Binding the FDX-ACB domain of a phenylalanine–tRNA ligase with a helical minibinder

The target was the FDX-ACB domain of the phenylalanine–tRNA ligase beta subunit from Oceanobacillus iheyensis: PRYPSVSRDIAFILDTEVFSGEVQQYIQEIGAPLVKEVSIFDVYQGEHLEDGKKSVAYRLMYQDPAKTLQDDEVESSYQQIVEAVNKKFGSYVR

The starting design was a 70-residue minibinder: MLSEAERRKWRAFPRRLLQIARNNGPEAARQVMQSKKESEPFRRLRRRDPELARELLAEFARVEAELAAQ

Here is the predicted structure of the unmutated complex.
């Protein structure tokens, strides 16, 4: 790639029955084309969360083939993704 | 310099990967495992407690084999 990538991490609190791969796919769909890759890098389910909840952490790799991305573009996309995921899956961040 | 709590947390991680696989599918567990192996905390562990790091890499290989069998 000609221009550098930028990574952002986000952890959603999800109901345990929500499939983490479906959320991953949705993030990829909403973030395209700026988000080139989404991976799961942690899943936590334990005593520090309410019963029926899990925390799934995603890593979003941003890259634009035509330019170096500015922080405000990435931040705007990040906020859009958070809002969309929360609406679709009934999730929240943190 | 690792505390006993930190060592315990590392040793529990392979079992946690298998729980992740059961609850979220094997692909999610593979992604989490690969991310951990490449992480700065794990690189630091390899330098500071190479015996524990070797133990964990062996456990990660066992986990990979179990996930591939599914």
């Amino acid at each position: 790639p000609r221009y550098p990538s930028v990574s952002r991490d986000i952890a959603f609190i999800l109901d345990t029955e929500v499939f983490s791969g479906e959320v991953q796919q949705y993030i990829q769909e909403i973030g395209a084309p700026l988000v080139k890759e989404v991976s799961i890098f942690d899943v936590y389910q334990g005593e520090h969360l309410e019963d029926g909840k899990k925390s799934v952490a995603y890593r979003l790799m941003y890259q634009d083939p035509a330019k170096t991305l500015q922080d405000d573009e990435v931040e705007s996309s990040y906020q859009q993704i958070v809002e969309a995921v929360n609406k679709k899956f009934g999730s929240y961040v943190r | 310099m690792l505390s006993e709590a930190e060592r315990r947390k590392w040793r529990a991680f392979p079992r946690r990967l298998l729980q992740i696989a059961r609850n979220n599918g094997p692909e999610a567990a593979r992604q989490v495992m690969q991310s951990k192996k490449e992480s700065e905390p794990f690189r630091r562990l390899r330098r500071r407690d190479p015996e524990l790091a070797r133990e964990l890499l062996a456990e990660f290989a066992r986990v990979e084999a179990e996930l591939a069998a599914q």

The site considered here centred on a target strand running from V38 to V43. Along it, the nonpolar side chains of I40, F41 and V43 lay among the hydroxyl of S39 and the carboxylate of D42. Around the strand, the target presented the basic strand residues K54 and R59, the loop residues V18 and F19, and the helical residues S20, G21 and Q24.

All structures and changes in binding described here were computed by a model, and none was measured. The starting design, which the model could not place on the target with confidence, served as the current lead at the outset.

1. N24A+Q31N scored as poorly as the starting design. The edits removed an amide from position 24 in binder helix 1 and shortened the amide side chain at position 31 in helix 2 by a methylene group. Neither sequence had a reliable placement on the target, so there were no contacts to compare. The starting design remained the current lead.

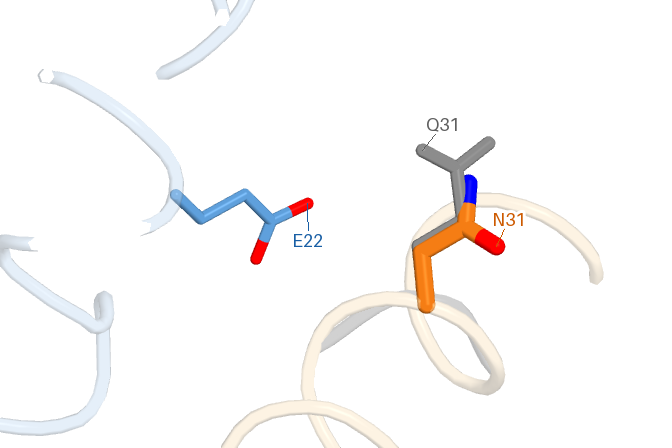
Q31N near target E22, with the old binder laid onto the new pose, the old side chain in gray, the new one in orange and the target residue in blue. These views use one predicted model apiece and draw its polar contacts as dashes; the text goes by what most predictions agree on, which may be fewer bonds.

2. I20L+Q31F left predicted affinity just as low. Binder position 20, in helix 1, exchanged one branched hydrocarbon for its isomer, while position 31 traded a polar amide for an aromatic ring. The added nonpolar surface brought no well-defined binding mode, and neither edit was kept.

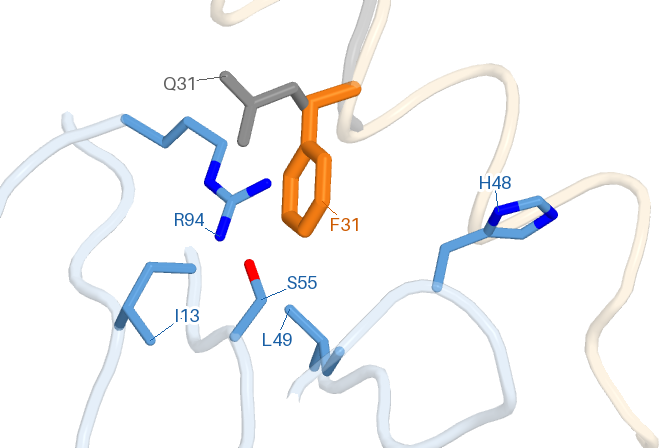
Q31F with target I13, H48, L49, S55 and R94, the old binder overlaid on the new pose.

3. R16K+S35Q+R44Y scored above the starting design, and the binder now took up a definite position. In helix 1, binder K16 formed a salt bridge with target D42. In helix 2, binder Q35 hydrogen-bonded to target S39 and R59 and lay against target S39 and F41. Glutamine reaches farther than serine and combines a polar tip with a short hydrocarbon stem, which plausibly suited this mixed patch. Binder Y44, in helix 3, made no persistent contact with the target. The contacts pointed toward K16 and Q35, but the predicted gain could not be assigned to any single edit. All three were carried forward in the new lead.

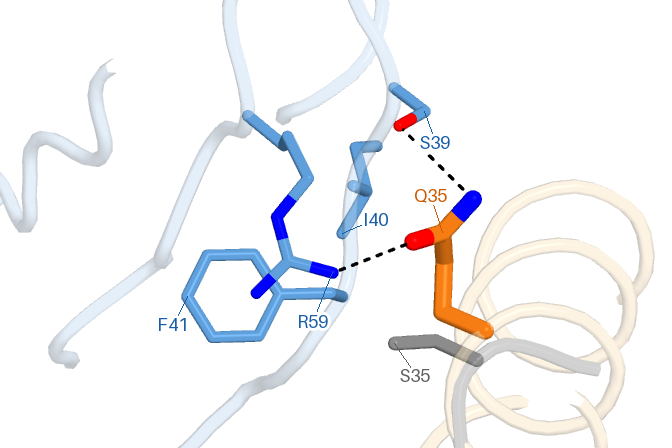
S35Q beside target S39, I40, F41 and R59.

4. I20Y+Q31V+Q35H scored about level with the current lead. In that lead, binder I20 rested on target V43, and binder Q31 lay against target I40 while hydrogen-bonding to its backbone and to target Q24. The edits put a bulky phenol at position 20, removed the amide at 31 and replaced the amide at 35 with an imidazole ring. The variant could no longer be placed reliably, so the contacts did not explain why it scored no lower. It was set aside.

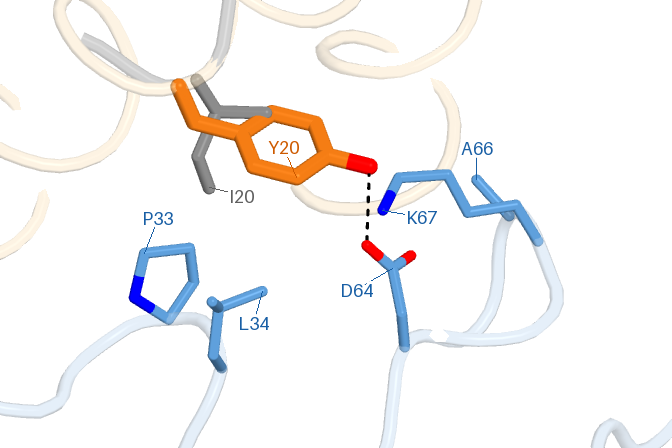
I20Y with target P33, L34, D64, A66 and K67, the old binder overlaid on the new pose.

5. A28F lowered predicted affinity. The methyl group of binder A28, in helix 2, had only grazed target S20 and I40. With phenylalanine in its place, the binding mode became uncertain. The ring may have been too large for the gap between the helix and the target, and the lead kept its alanine.

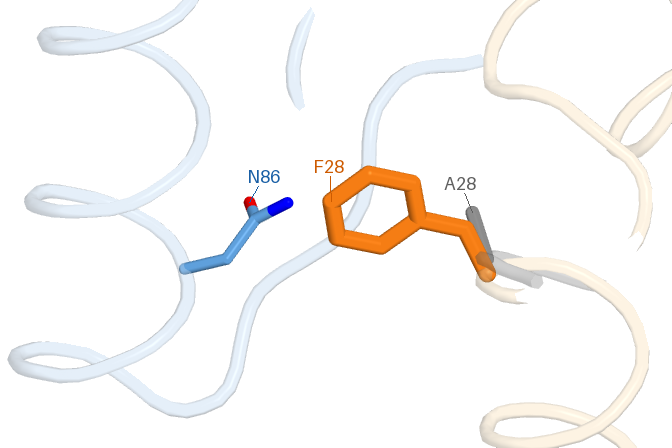
A28F with target N86, the old binder overlaid on the new pose.

6. E27D gave a predicted loss. Binder E27, in helix 2, had no lasting contact with the target, yet shortening it while preserving its charge left the complex poorly defined. No direct contact accounted for this. Aspartate is generally less favorable than glutamate within a helix, so an effect on the binder's own structure was one possibility. The edit was dropped.

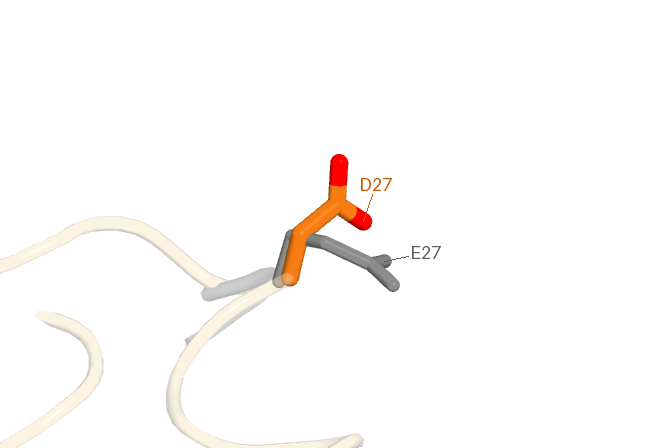
E27D, with no target residue close enough to be drawn.

7. Q35V scored below the current lead. Valine has no side-chain group that could replace the hydrogen bonds from binder Q35 to target S39 and R59, and the model no longer settled on a pose. Loss of those bonds may have contributed, as may the branching of valine close to the backbone, which is awkward in a helix and could have fitted poorly beside target F41. Binder Q35 was retained.

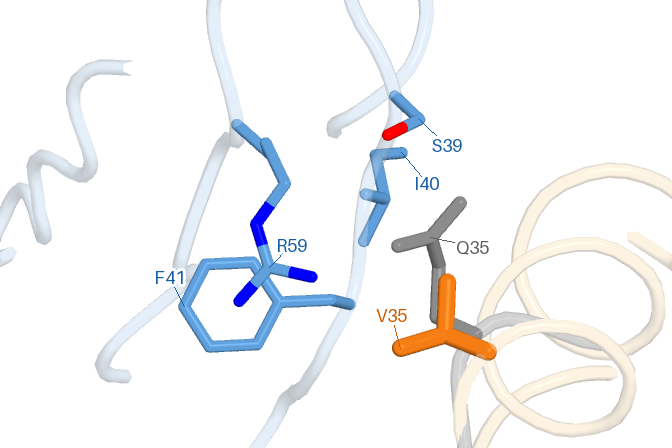
Q35V beside target S39, I40, F41 and R59.

8. N24E produced a large predicted gain. Binder N24 had made a hydrogen bond to target K54. The longer, charged E24 formed a salt bridge with that lysine, hydrogen-bonded to both the side chain and the backbone of target S20, and lay against target V43 and K54. A carboxylate probably suited this spot because it could pair with a positive charge while accepting hydrogen bonds from neighboring donors. The variant became the current lead.

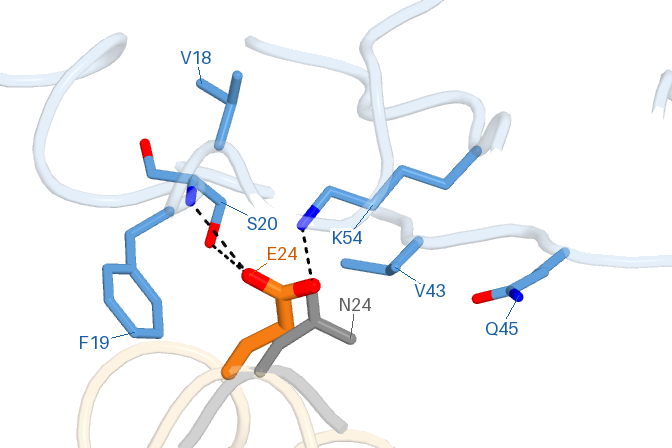
N24E among target V18, F19, S20, V43, Q45 and K54.

9. A28V increased predicted affinity. Where alanine had merely brushed the target, binder V28 packed against target I40. Some contacts were lost elsewhere: binder E24 no longer packed against target V43 and K54, and a main-chain hydrogen bond between binder V32 and target I40 disappeared. The closer nonpolar fit apparently outweighed these losses. Taken with variant 5, the result suggested room for a modest enlargement at position 28, though not for a ring. V28 joined the lead.

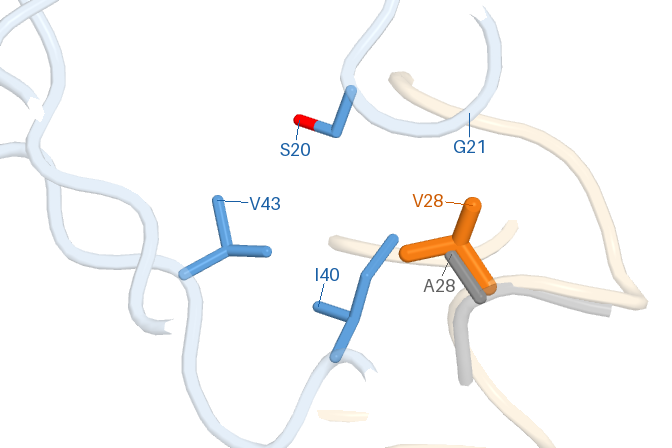
A28V beside target S20, G21, I40 and V43.

10. V32R+Q35D scored far below the current lead. Binder V32, in helix 2, had sat against target I40, F41 and D42, in the middle of the site, while binder Q35 had touched target S39 and F41 and hydrogen-bonded to target R59. With both replaced by charged residues, no dependable pose remained. Arginine may have been too long and too costly to bury, and aspartate may have been ill suited to the aromatic surface, but the variant did not separate their effects. Both edits were discarded.

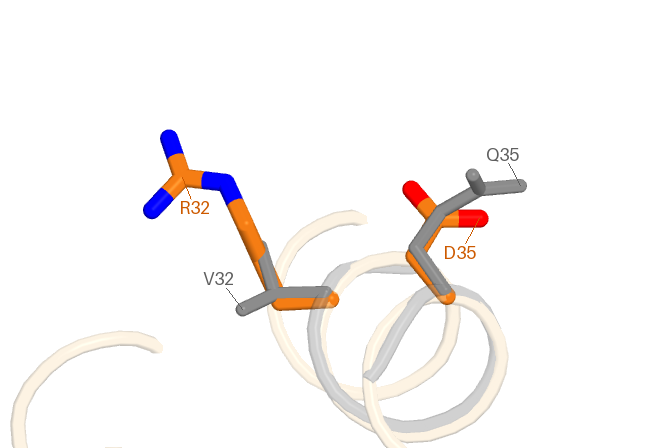
V32R+Q35D, with the old binder overlaid on the new pose and no target residue near enough to be drawn.

11. K16N+Q31M decreased predicted affinity sharply. The short, neutral asparagine could not reproduce the salt bridge from binder K16 to target D42. Methionine, although close to glutamine in size, lacked the amide through which binder Q31 had bonded to target Q24 and the backbone of target I40. The placement of the binder became uncertain, suggesting that polar recognition mattered at one or both positions. The lead was unchanged.

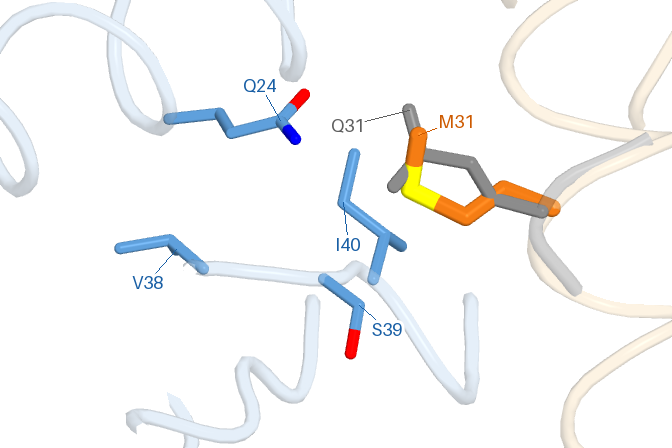
Q31M beside target Q24, V38, S39 and I40.

12. M33I+Q35A+R48K left predicted affinity about the same. Binder positions 33, in helix 2, and 48, in helix 3, had no sustained target contact before or after. Binder A35 still touched target F41 but gave up the glutamine's contacts with target S39 and R59, and binder V32 lost its packing against target I40 and D42. Unless the other edits compensated, the hydrogen bond to target R59 was dispensable in this lead. The predicted loss in variant 7 may therefore have owed more to the shape of valine, or to the earlier background, than to the missing amide alone. None of these edits was adopted.

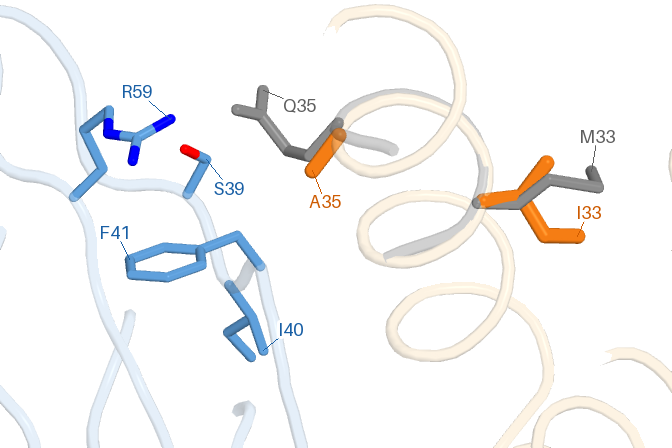
M33I+Q35A with target S39, I40, F41 and R59.

13. M1G+E27N scored slightly above the current lead. Neither binder position 1, in the terminal loop, nor position 27 engaged the target consistently in either design, so the contacts offered no reason for the small predicted gain. Asparagine is also a weak helix former, which cast doubt on helix preference as the whole explanation for variant 6. Both edits were carried forward.

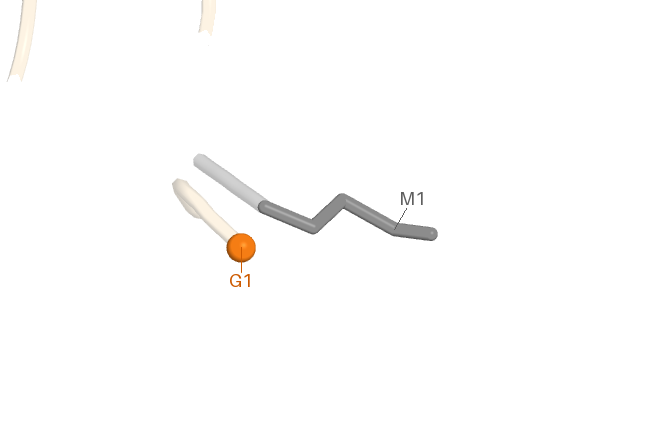
M1G, with no target residue close enough to be drawn.

14. V28F caused a large predicted loss. Binder V28 had fitted against target I40, whereas the phenylalanine variant had no convincing placement. The ring had now scored below both alanine and valine at this position, in different backgrounds, which strengthened the inference that space beside target I40 was limited. Valine was kept.

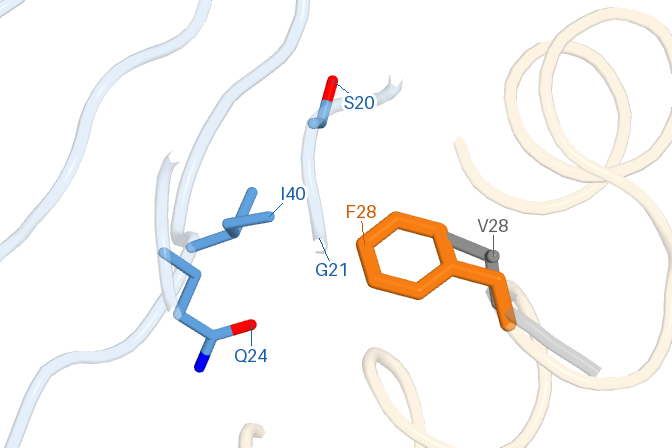
V28F with target S20, G21, Q24 and I40, the old binder overlaid on the new pose.

The best design overall was variant 13, which carried M1G+R16K+N24E+E27N+A28V+S35Q+R44Y. It scored far above the starting design and had a confidently predicted interface. Its sequence was: GLSEAERRKWRAFPRKLLQIARNEGPNVARQVMQQKKESEPFRYLRRRDPELARELLAEFARVEAELAAQ

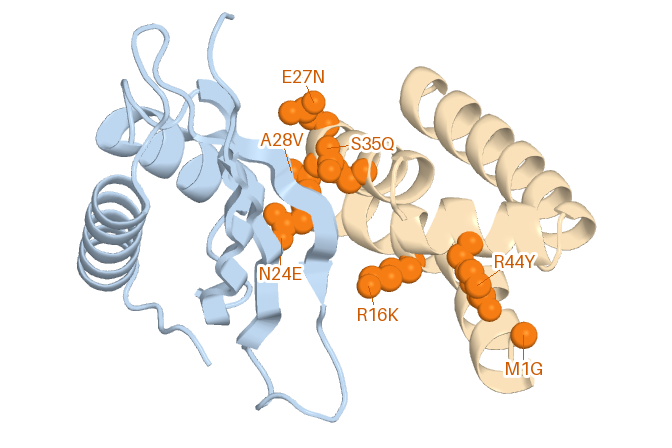
The whole final complex, with the target in pale blue, the binder in pale orange and the side chains that differ from the start as orange spheres.

The predictions favored a binder that laid two helices over the target strand, with compact nonpolar side chains at the centre. Binder I20 covered target V43, binder V28 met target I40, and binder V32 lay across target I40, F41 and D42. Size was tested most directly at binder position 28, where valine was preferred to alanine and phenylalanine was disfavored.

Around this centre, the predictions favored polar side chains matched to their partners. The clearest case was glutamate at binder position 24, which engaged target K54 and S20. Binder K16 paired with target D42 and hydrogen-bonded to the backbone of target V43, while binder Q31 bonded to target Q24 and the backbone of target I40, although neither position was edited alone. At binder position 35, glutamine reached target S39, F41 and R59, and alanine appeared tolerable.

The changes to avoid, by these predictions, were a large ring at binder position 28, valine at 35 and, for unclear reasons, aspartate at 27. Placing arginine at 32 together with aspartate at 35 was strongly disfavored, as was removing both the positive charge at 16 and the amide at 31.